# Mutating a minibinder against bacterial agmatinase

The target, bacterial agmatinase (possibly one domain of it): MISGYLLLVGHYIGIKGPLNSADDLDYAKEQGIELVTYARWKAEGFAPIQAVLDRIGSDGVYLSYDIDCIDPVFAPGTGTPSVGGFTSAEALELLRGLKGINLVGADVVEVMPERDVAGNTALLAAHIVFEIMALDAATL

The starting minibinder, 65 residues long: QASEPVTVSIVPTRNDDDDDDDDDDDDDLWSFSVSGSDPEYAAALRGLVRPQKRRLRRLRRAARR

Predicted complex (target, then binder):
């Protein structure tokens, strides 16, 4: 099982929950989809992510952040919890590594109110929104 | 009472509207909207996001100095 990943498809960057099948990984390779897994990010740091950003260059991209990628201890309000997923700190750190992309839009998806506990998922989602909005190239 | 996922969408601010009555909004690149069938949760989430937008404005102003 591949825990959490960043993928690039055309002008779309997705931060996603785990892949469960080697078939999914093989399909991605056949379609030319770039994948940076959580394990690779932990082992190699941001270099693989920087390679994705270098390929994008100044092209406009849409970013989708799926809260399912975050461990339910930090983000319980999701329909498909990923035990062993990102910590909240990792979720934000990964976003900061995308600094400099030419963002044309984004969303934070899969927040499930009925499963949220004490508003913890809503609070985390708001901080994810902050980090996404802070990605513009004009800062720093 | 379907438990549909809530989405926060982040979109460009400019839409050629002349009735901008807040100077801080002139510097914002992004606006947001919250969708979903739970209005109290959506309102609470909006209330959590809005201070983060203000925090970002302040950090940008400080960085320009």
């Amino acid at each position: 099982m591949i825990s959490g990943y960043l993928l690039l498809v055309g002008h779309y960057i997705g931060i996603k929950g785990p892949l469960n099948s080697a078939d999914d990984l093989d399909y991605a390779k056949e379609q030319g989809i770039e994948l940076v897994t959580y394990a690779r990010w932990k082992a190699e740091g941001f270099a693989p992510i920087q390679a994705v950003l270098d390929r994008i260059g100044s092209d406009g991209v849409y970013l989708s952040y799926d809260i399912d990628c975050i461990d339910p201890v930090f983000a319980p309000g999701t329909g498909t919890p990923s035990v062993g997923g990102f910590t909240s700190a990792e979720a934000l750190e990964l976003l900061r590594g995308l600094k400099g992309i030419n963002l044309v839009g984004a969303d934070v998806v899969e927040v499930m109110p009925e499963r949220d506990v004490a508003g913890n998922t809503a609070l985390l989602a708001a901080h994810i929104v902050f980090e996404i909005m802070a990605l513009d190239a004009a800062t720093l | 009472q379907a438990s549909e996922p809530v989405t926060v969408s982040i979109v460009p601010t400019r839409n050629d509207d002349d009735d901008d009555d807040d100077d801080d909004d002139d510097d914002d690149l992004w606006s947001f909207s919250v969708s979903g069938s739970d209005p109290e949760y959506a309102a609470a989430l909006r209330g959590l996001v809005r201070p983060q937008k203000r925090r970002l404005r302040r950090l940008r102003r400080a960085a320009r100095r």

The site on the target comprises a strand (G105 to V109), an adjoining stretch that includes V111, P113, E114 and D116, and a largely nonpolar helix face from A122 to A134, with D136 just beyond. Binder V6, V8 and I10 form backbone hydrogen bonds with target V111, V108 and A106, respectively. The binder's second strand contributes W30 and F32, and its helix lies along the target's helix.

All structures and binding effects here are predicted by computer, and none is measured in a laboratory. Each step mutates the best design so far, called the template.

## Step 1: I10F and L56G

Q: What happens when the binder's first strand gains a phenylalanine and its helix a glycine?

A: The modelled interface deteriorates sharply, with no reliable pose. In the template, I10 nestles among target A106, V129, I132 and M133, while L56 covers target F130, M133 and A134. The ring may crowd its pocket, and glycine removes packing and tends to loosen helices. Either could be responsible.

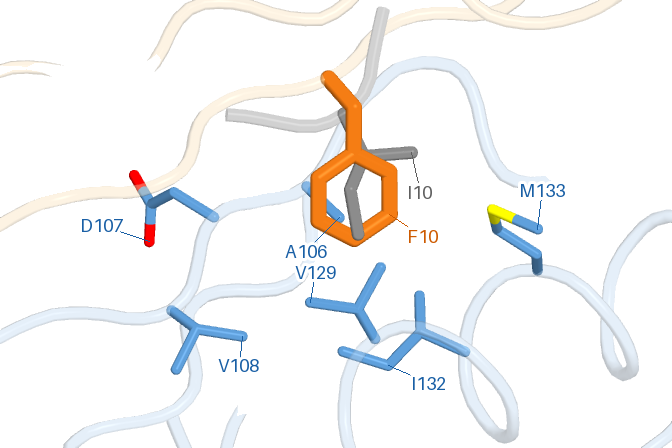
I10F among target A106, D107, V108, V129, I132 and M133, with the old side chain gray, the new orange and the target blue. Here and below, any dashes link polar atoms that lie close in one sampled model; only those that persist from model to model count as bonds in the text.

## Step 2: E4R and L59V

Q: Does it matter if a loop charge is reversed and a helix leucine shortened?

A: The rank hardly moves, so the template stays. Binder position 4 only skims target M112 and P113 with either charge. V59 loses most of leucine's contact with target F130, suggesting that this contact is dispensable.

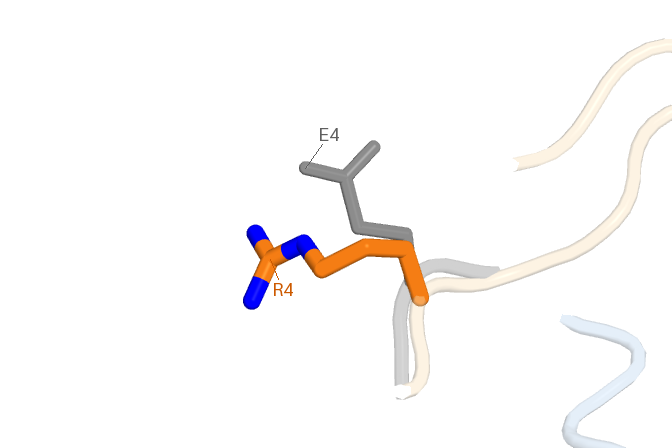
E4R, with no target residue near enough to draw.

## Step 3: S31G, G47A and V49A

Q: How does the binder fare with glycine in its second strand and two new alanines in its helix?

A: It comes out behind in the prediction. Binder V49 rests on target A126, which alanine scarcely reaches, and G31 gives up a faint contact with target M133. Binder position 47 stays off the target. Lost packing or a floppier strand may outweigh a new hydrogen bond from binder W30 to target D136.

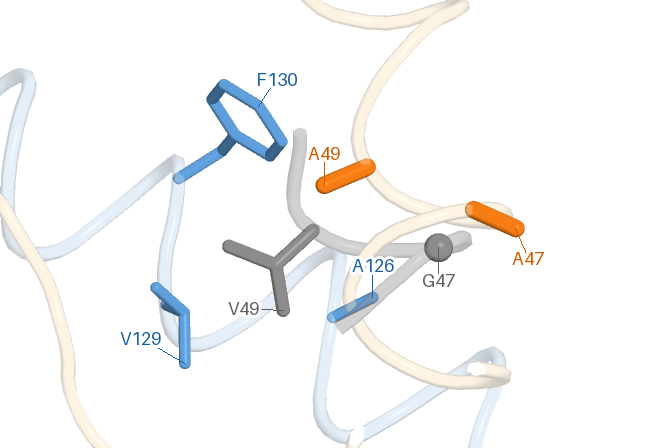
V49A and G47A, with target A126, V129 and F130.

## Step 4: E4A, L29K and Y41I

Q: What if the helix tyrosine becomes isoleucine, with alanine and lysine entering the loops?

A: The prediction is about level, and the template stays. Binder Y41 lies against target V111, P113 and A122 and hydrogen-bonds to D116, whereas I41 keeps only P113. Meanwhile, binder K29 gains a salt bridge to target D136, and binder R60 a hydrogen bond to the target's M133 backbone. Gains and losses may cancel.

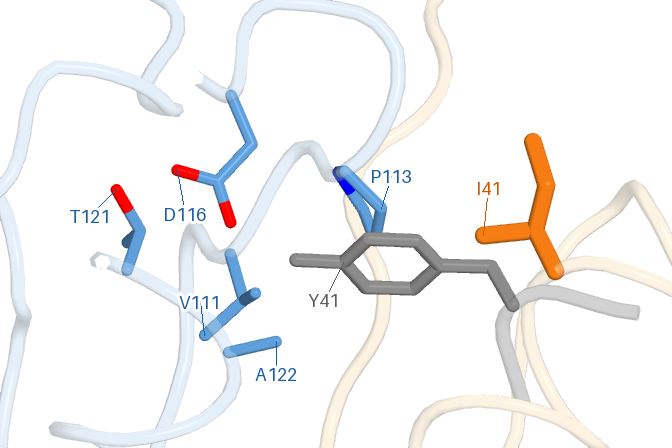
Y41I beside target V111, P113, D116, T121 and A122.

## Step 5: S9L and W30Y

Q: What comes of leucine on the first strand and a smaller aromatic ring on the second?

A: The variant ranks about the same and is set aside. Binder Y30 keeps tryptophan's packing on target L103 and M133, loses V104 and G105, and hydrogen-bonds to D136, perhaps an even trade. Binder L9, like serine, only grazes the target.

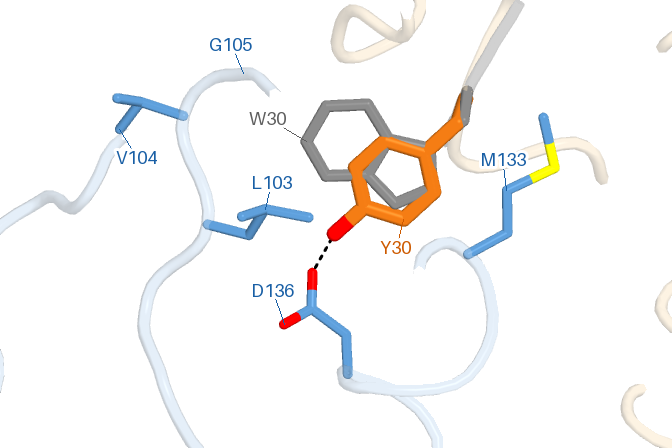
W30Y with target L103, V104, G105, M133 and D136.

## Step 6: S3Y, V6K and L45I

Q: Suppose the opening loop takes tyrosine and lysine, and the helix an isoleucine. What follows?

A: The design ranks far lower and cannot be placed with confidence. In the template, S3 hydrogen-bonds to target E114, V6 sits against target V111 and P113, and L45 meets target A122. A charge in valine's nonpolar seat is a plausible cause, but all three mutations alter contacting residues.

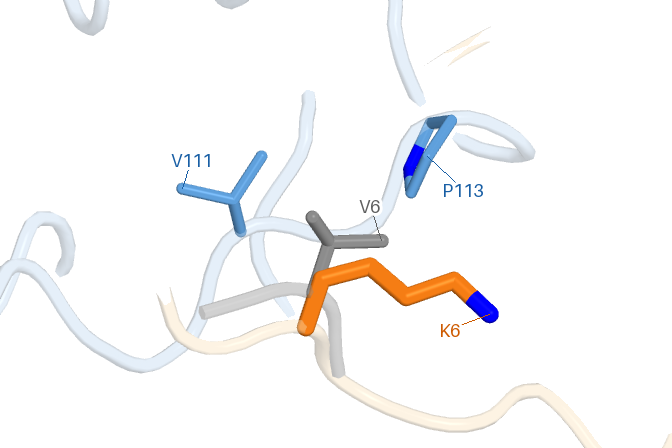
V6K beside target V111 and P113.

## Step 7: P5S and V8M

Q: How about serine for a loop proline, with a longer side chain on the first strand?

A: The modelled interface holds about steady, and neither mutation is kept. Binder S5 retains target E110 but loses M112. Binder M8 preserves the backbone bond to target V108 and packs against V108, V111 and A125 instead of V129. A flexible nonpolar chain apparently finds room here.

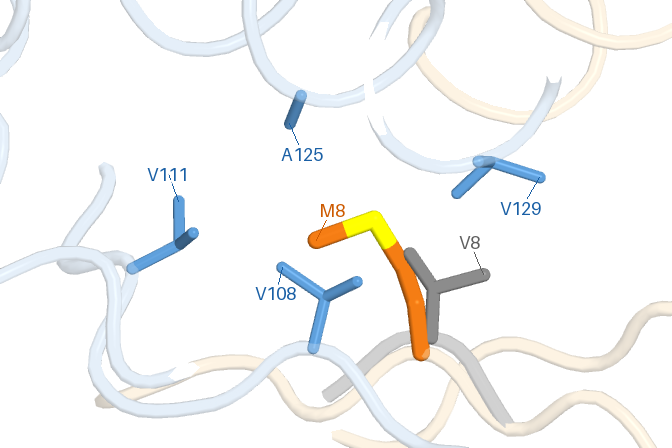
V8M among target V108, V111, A125 and V129.

## Step 8: T7W and I10W

Q: What do two tryptophans do, one just before the first strand and one within it?

A: They leave the design far behind in the prediction, without a dependable pose. Template T7 only brushes the target strand, while I10 fits between that strand and the target helix. Together with step 1, this suggests limited room at binder position 10, though neither step isolates it.

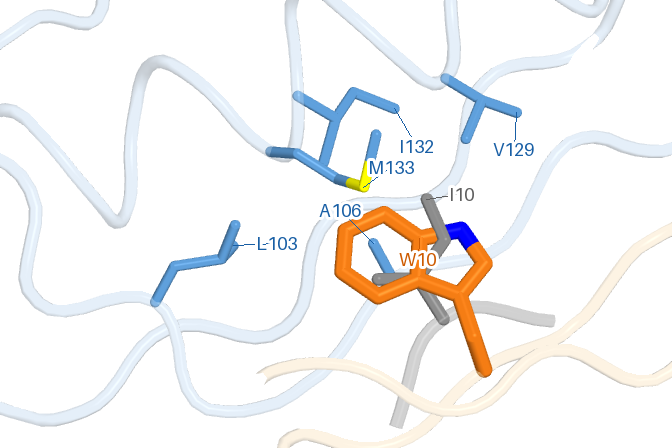
I10W with target L103, A106, V129, I132 and M133.

## Step 9: V49A, Q52R and L56K

Q: Where does a helix with an alanine and two more positive charges rank?

A: Far lower, and its placement is uncertain. Template V49, Q52 and L56 cover the target helix from A126 through F130 to A134. That mostly nonpolar surface probably offers charged groups little in return for shedding water, and alanine may thin the packing further.

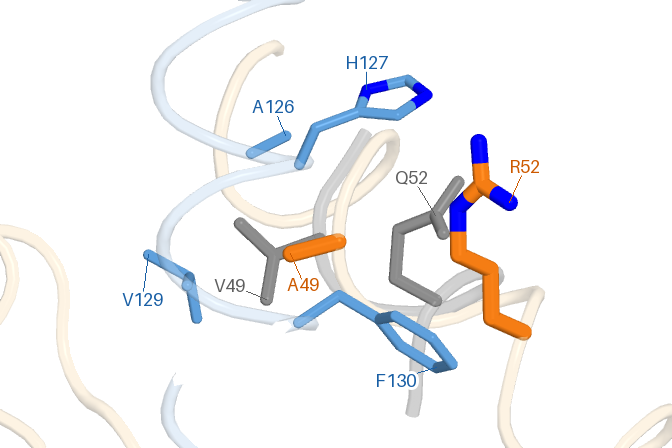
Q52R and V49A facing target A126, H127, V129 and F130.

## Step 10: A62R and A63R

Q: And if arginines go near the end of the helix?

A: The rank is essentially unchanged, so the template stands. Binder A63 faintly touches target L140, and neither arginine makes a lasting contact. Charge seems tolerated here because it lies beyond the packed surface.

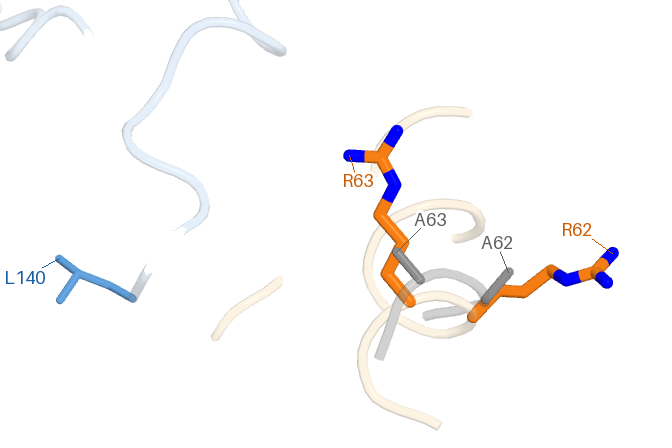
A63R and A62R, with target L140.

## Step 11: V8Q and Q52I

Q: What if a strand position turns polar while a helix position turns nonpolar?

A: The modelled interface deteriorates greatly, and no trustworthy pose emerges. Template V8 contacts target V129, and template Q52 lies on target H127 and F130. Since methionine is tolerated at binder position 8, glutamine's polarity is a likelier problem than its length, although Q52I may contribute.

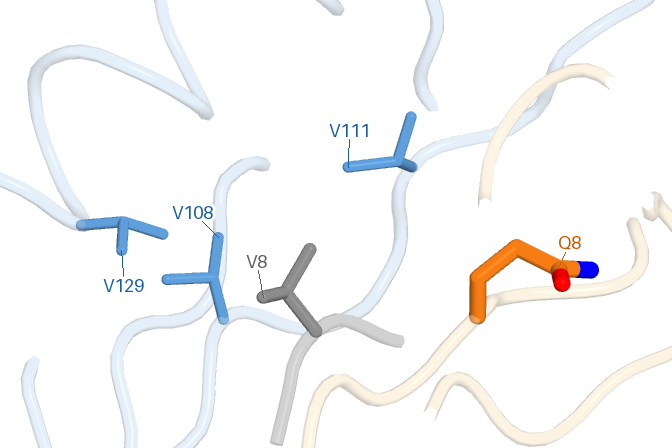
V8Q laid onto the template's pose, with target V108, V111 and V129.

## Step 12: A2L, S9T and D26P

Q: What is the effect of leucine and proline in the loops, plus threonine on the first strand?

A: The modelled interface improves, and this becomes the template. Binder L2 grazes target E114, T9 grazes target Y62, A106 and D107, and P26 has no stable contact. Binder W30 gains a hydrogen bond to target D136, while binder K53 leaves target M133. That bond also appears in step 3, so contacts alone explain little. Threonine's liking for strands and proline's stiffness may steady the binder.

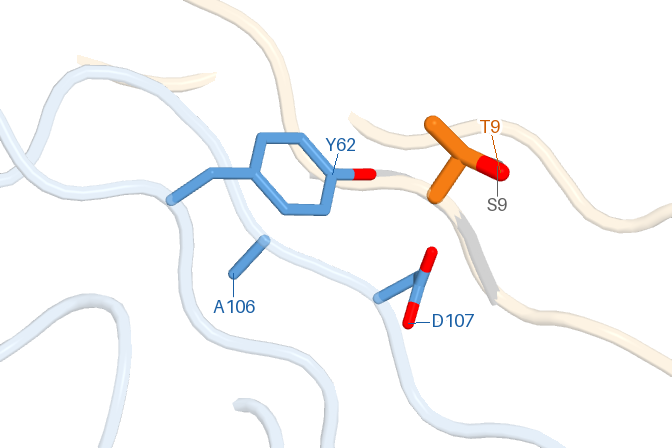
S9T beside target Y62, A106 and D107.

## Step 13: D38N and L48E

Q: Does anything shift when a loop loses a negative charge and the helix gains one?

A: The variant draws roughly level and is not carried forward. Binder N38 still meets target P113, and binder E48 still lies against target A122 and L123. Glutamate's carbon stem may substitute for leucine while its charge reaches water.

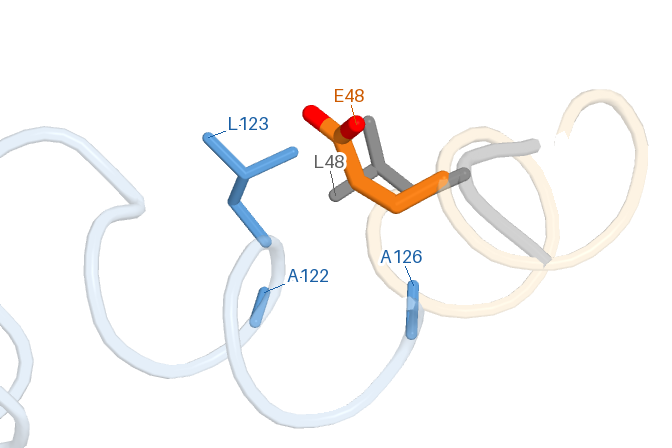
L48E with target A122, L123 and A126.

## Step 14: I10R and Y41F

Q: What results from putting arginine on the first strand and removing the helix tyrosine's hydroxyl?

A: The design falls far behind in the prediction, with no convincing pose. Binder R10 would bring bulk and charge among target V129, I132 and M133, and binder F41 cannot make tyrosine's hydrogen bonds to target D116 and the A122 backbone. This step cannot separate those costs.

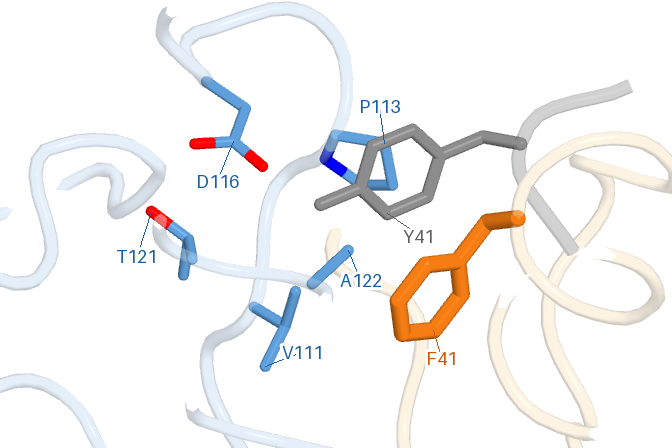
Y41F with target V111, P113, D116, T121 and A122.

## Step 15: L2F and Y41F

Q: How does Y41F do when paired with a phenylalanine in the opening loop?

A: It ranks lower than the template. Binder F41 still rests on target V111, P113 and A122 but loses the hydrogen bonds, and contacts shift along the helix. Binder F2, like leucine, only skims target E114. The hydroxyl probably helps, if other gains masked its loss in step 4. The milder drop also points to I10R as the main trouble in step 14.

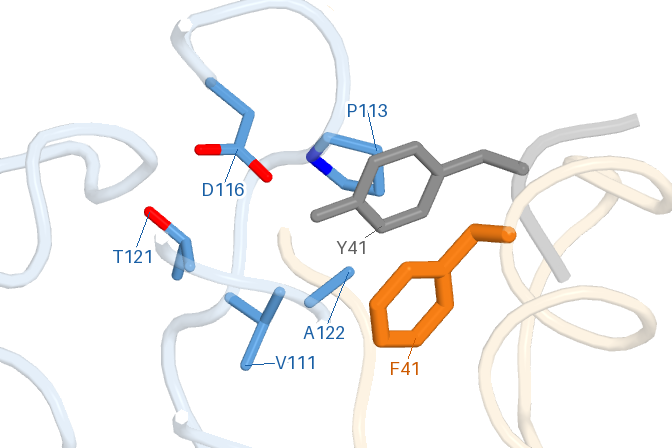
Y41F amid target V111, P113, D116, T121 and A122.

## Step 16: S33R and S37D

Q: What happens when serines in the second strand and the next loop take opposite charges?

A: The prediction barely changes, and the template remains. Neither position holds the target before or after, and new packing of binder T7 on target D107 brings no evident advantage.

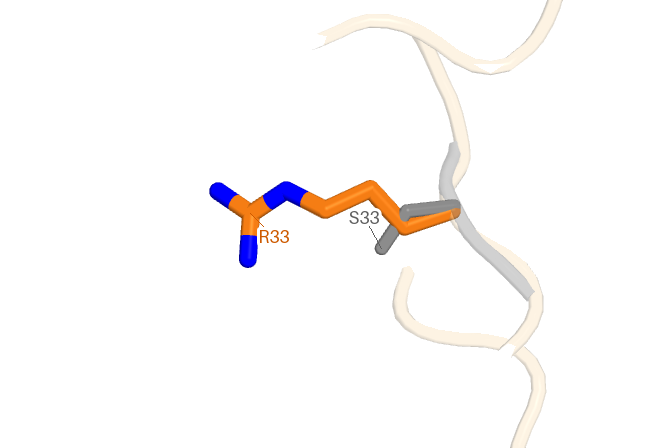
S33R, with no target residue within drawing range.

## Step 17: L29F and V49T

Q: What about an aromatic ring in the long loop and threonine for the helix valine?

A: The modelled interface deteriorates. Binder F29 makes less contact with target D136 than leucine does. Binder T49 keeps valine's contacts with target A126 and V129, but brings a hydroxyl to a nonpolar patch. That may be the cost, though neither mutation is tested alone.

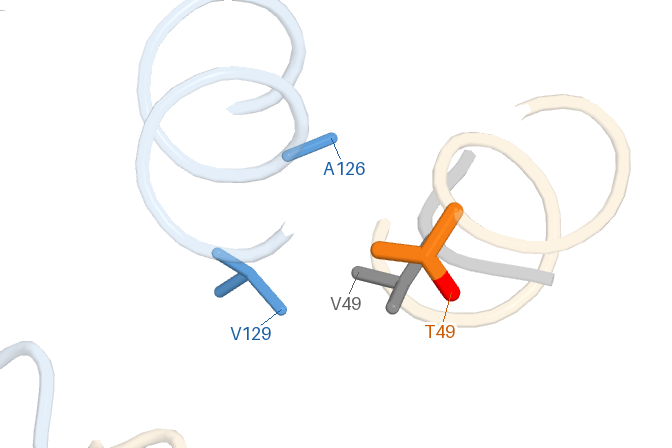
V49T against target A126 and V129.

## Step 18: S37D and D38N

Q: What if the negative charge in the loop before the helix moves back one position?

A: This design comes out ahead in the prediction and becomes the template. Binder D37 stays clear of the target, and N38 meets target P113 just as aspartate does, so the contacts do not explain the gain. Each mutation appears earlier in a level result, which suggests that their effects depend on their partners.

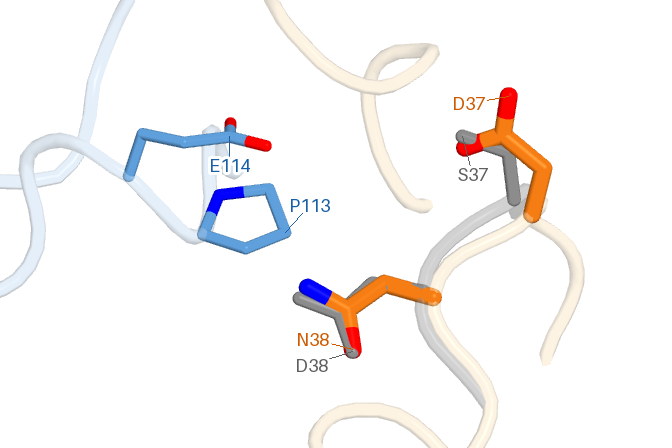
D38N and S37D near target P113 and E114.

## Step 19: D24P and L29P

Q: How does the long loop respond to two more prolines?

A: The design ranks higher, and both are kept. Binder position 24 has no lasting target contact, and position 29 only brushes target D136 before and after. Binder K53 regains its packing on target M133. Proline restricts the backbone, so a less mobile loop is a possible explanation.

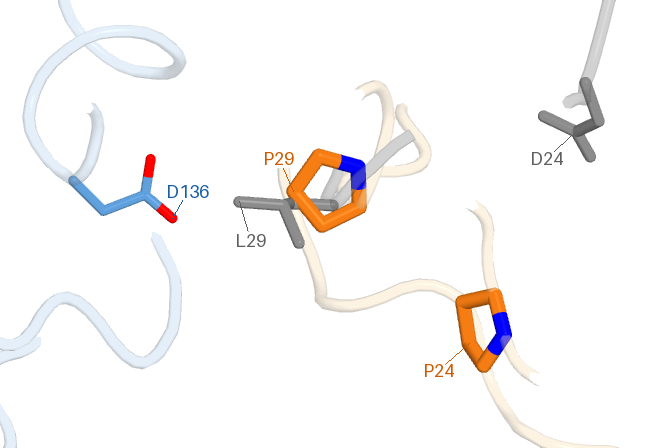
L29P and D24P, with target D136.

## The resulting design and what the target wants

The best design comes from step 19. It carries A2L, S9T, D24P, D26P, L29P, S37D and D38N, ranks far higher than the start, and has a confidently predicted interface.

Its sequence: QLSEPVTVTIVPTRNDDDDDDDDPDPDDPWSFSVSGDNPEYAAALRGLVRPQKRRLRRLRRAARR

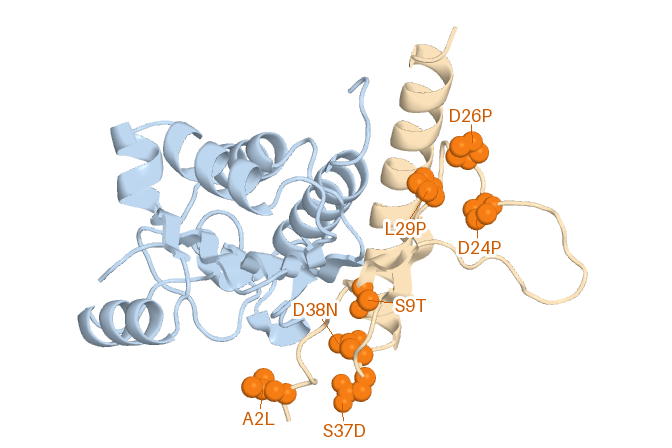
The final complex, with the target pale blue, the binder pale orange and side chains that differ from the start as orange spheres.

The predictions favor a binder whose positions 6, 8 and 10 pair their backbone with target V111, V108 and A106 and carry nonpolar side chains: valine at 6, valine or methionine at 8, and isoleucine at 10. On the binder helix, they favor V49 against target A126, L56 against target F130 and M133, and neutral Q52 between them. Polar contacts flank this core: binder S3 and Y41 reach target E114 and D116, while binder W30 and R60 engage target D136. Position 30 also packs against the target, with either tryptophan or tyrosine.

Designs rank lower when they bring aromatic bulk to binder position 10, add charge or polarity at 6, 8, 10, 49 or 56, or shrink 49 or 56, though all of this evidence comes from combined mutations. The predicted gains arise around the edges, with the core left intact: leucine at 2, threonine at 9, D37 paired with N38, and prolines in the long loop.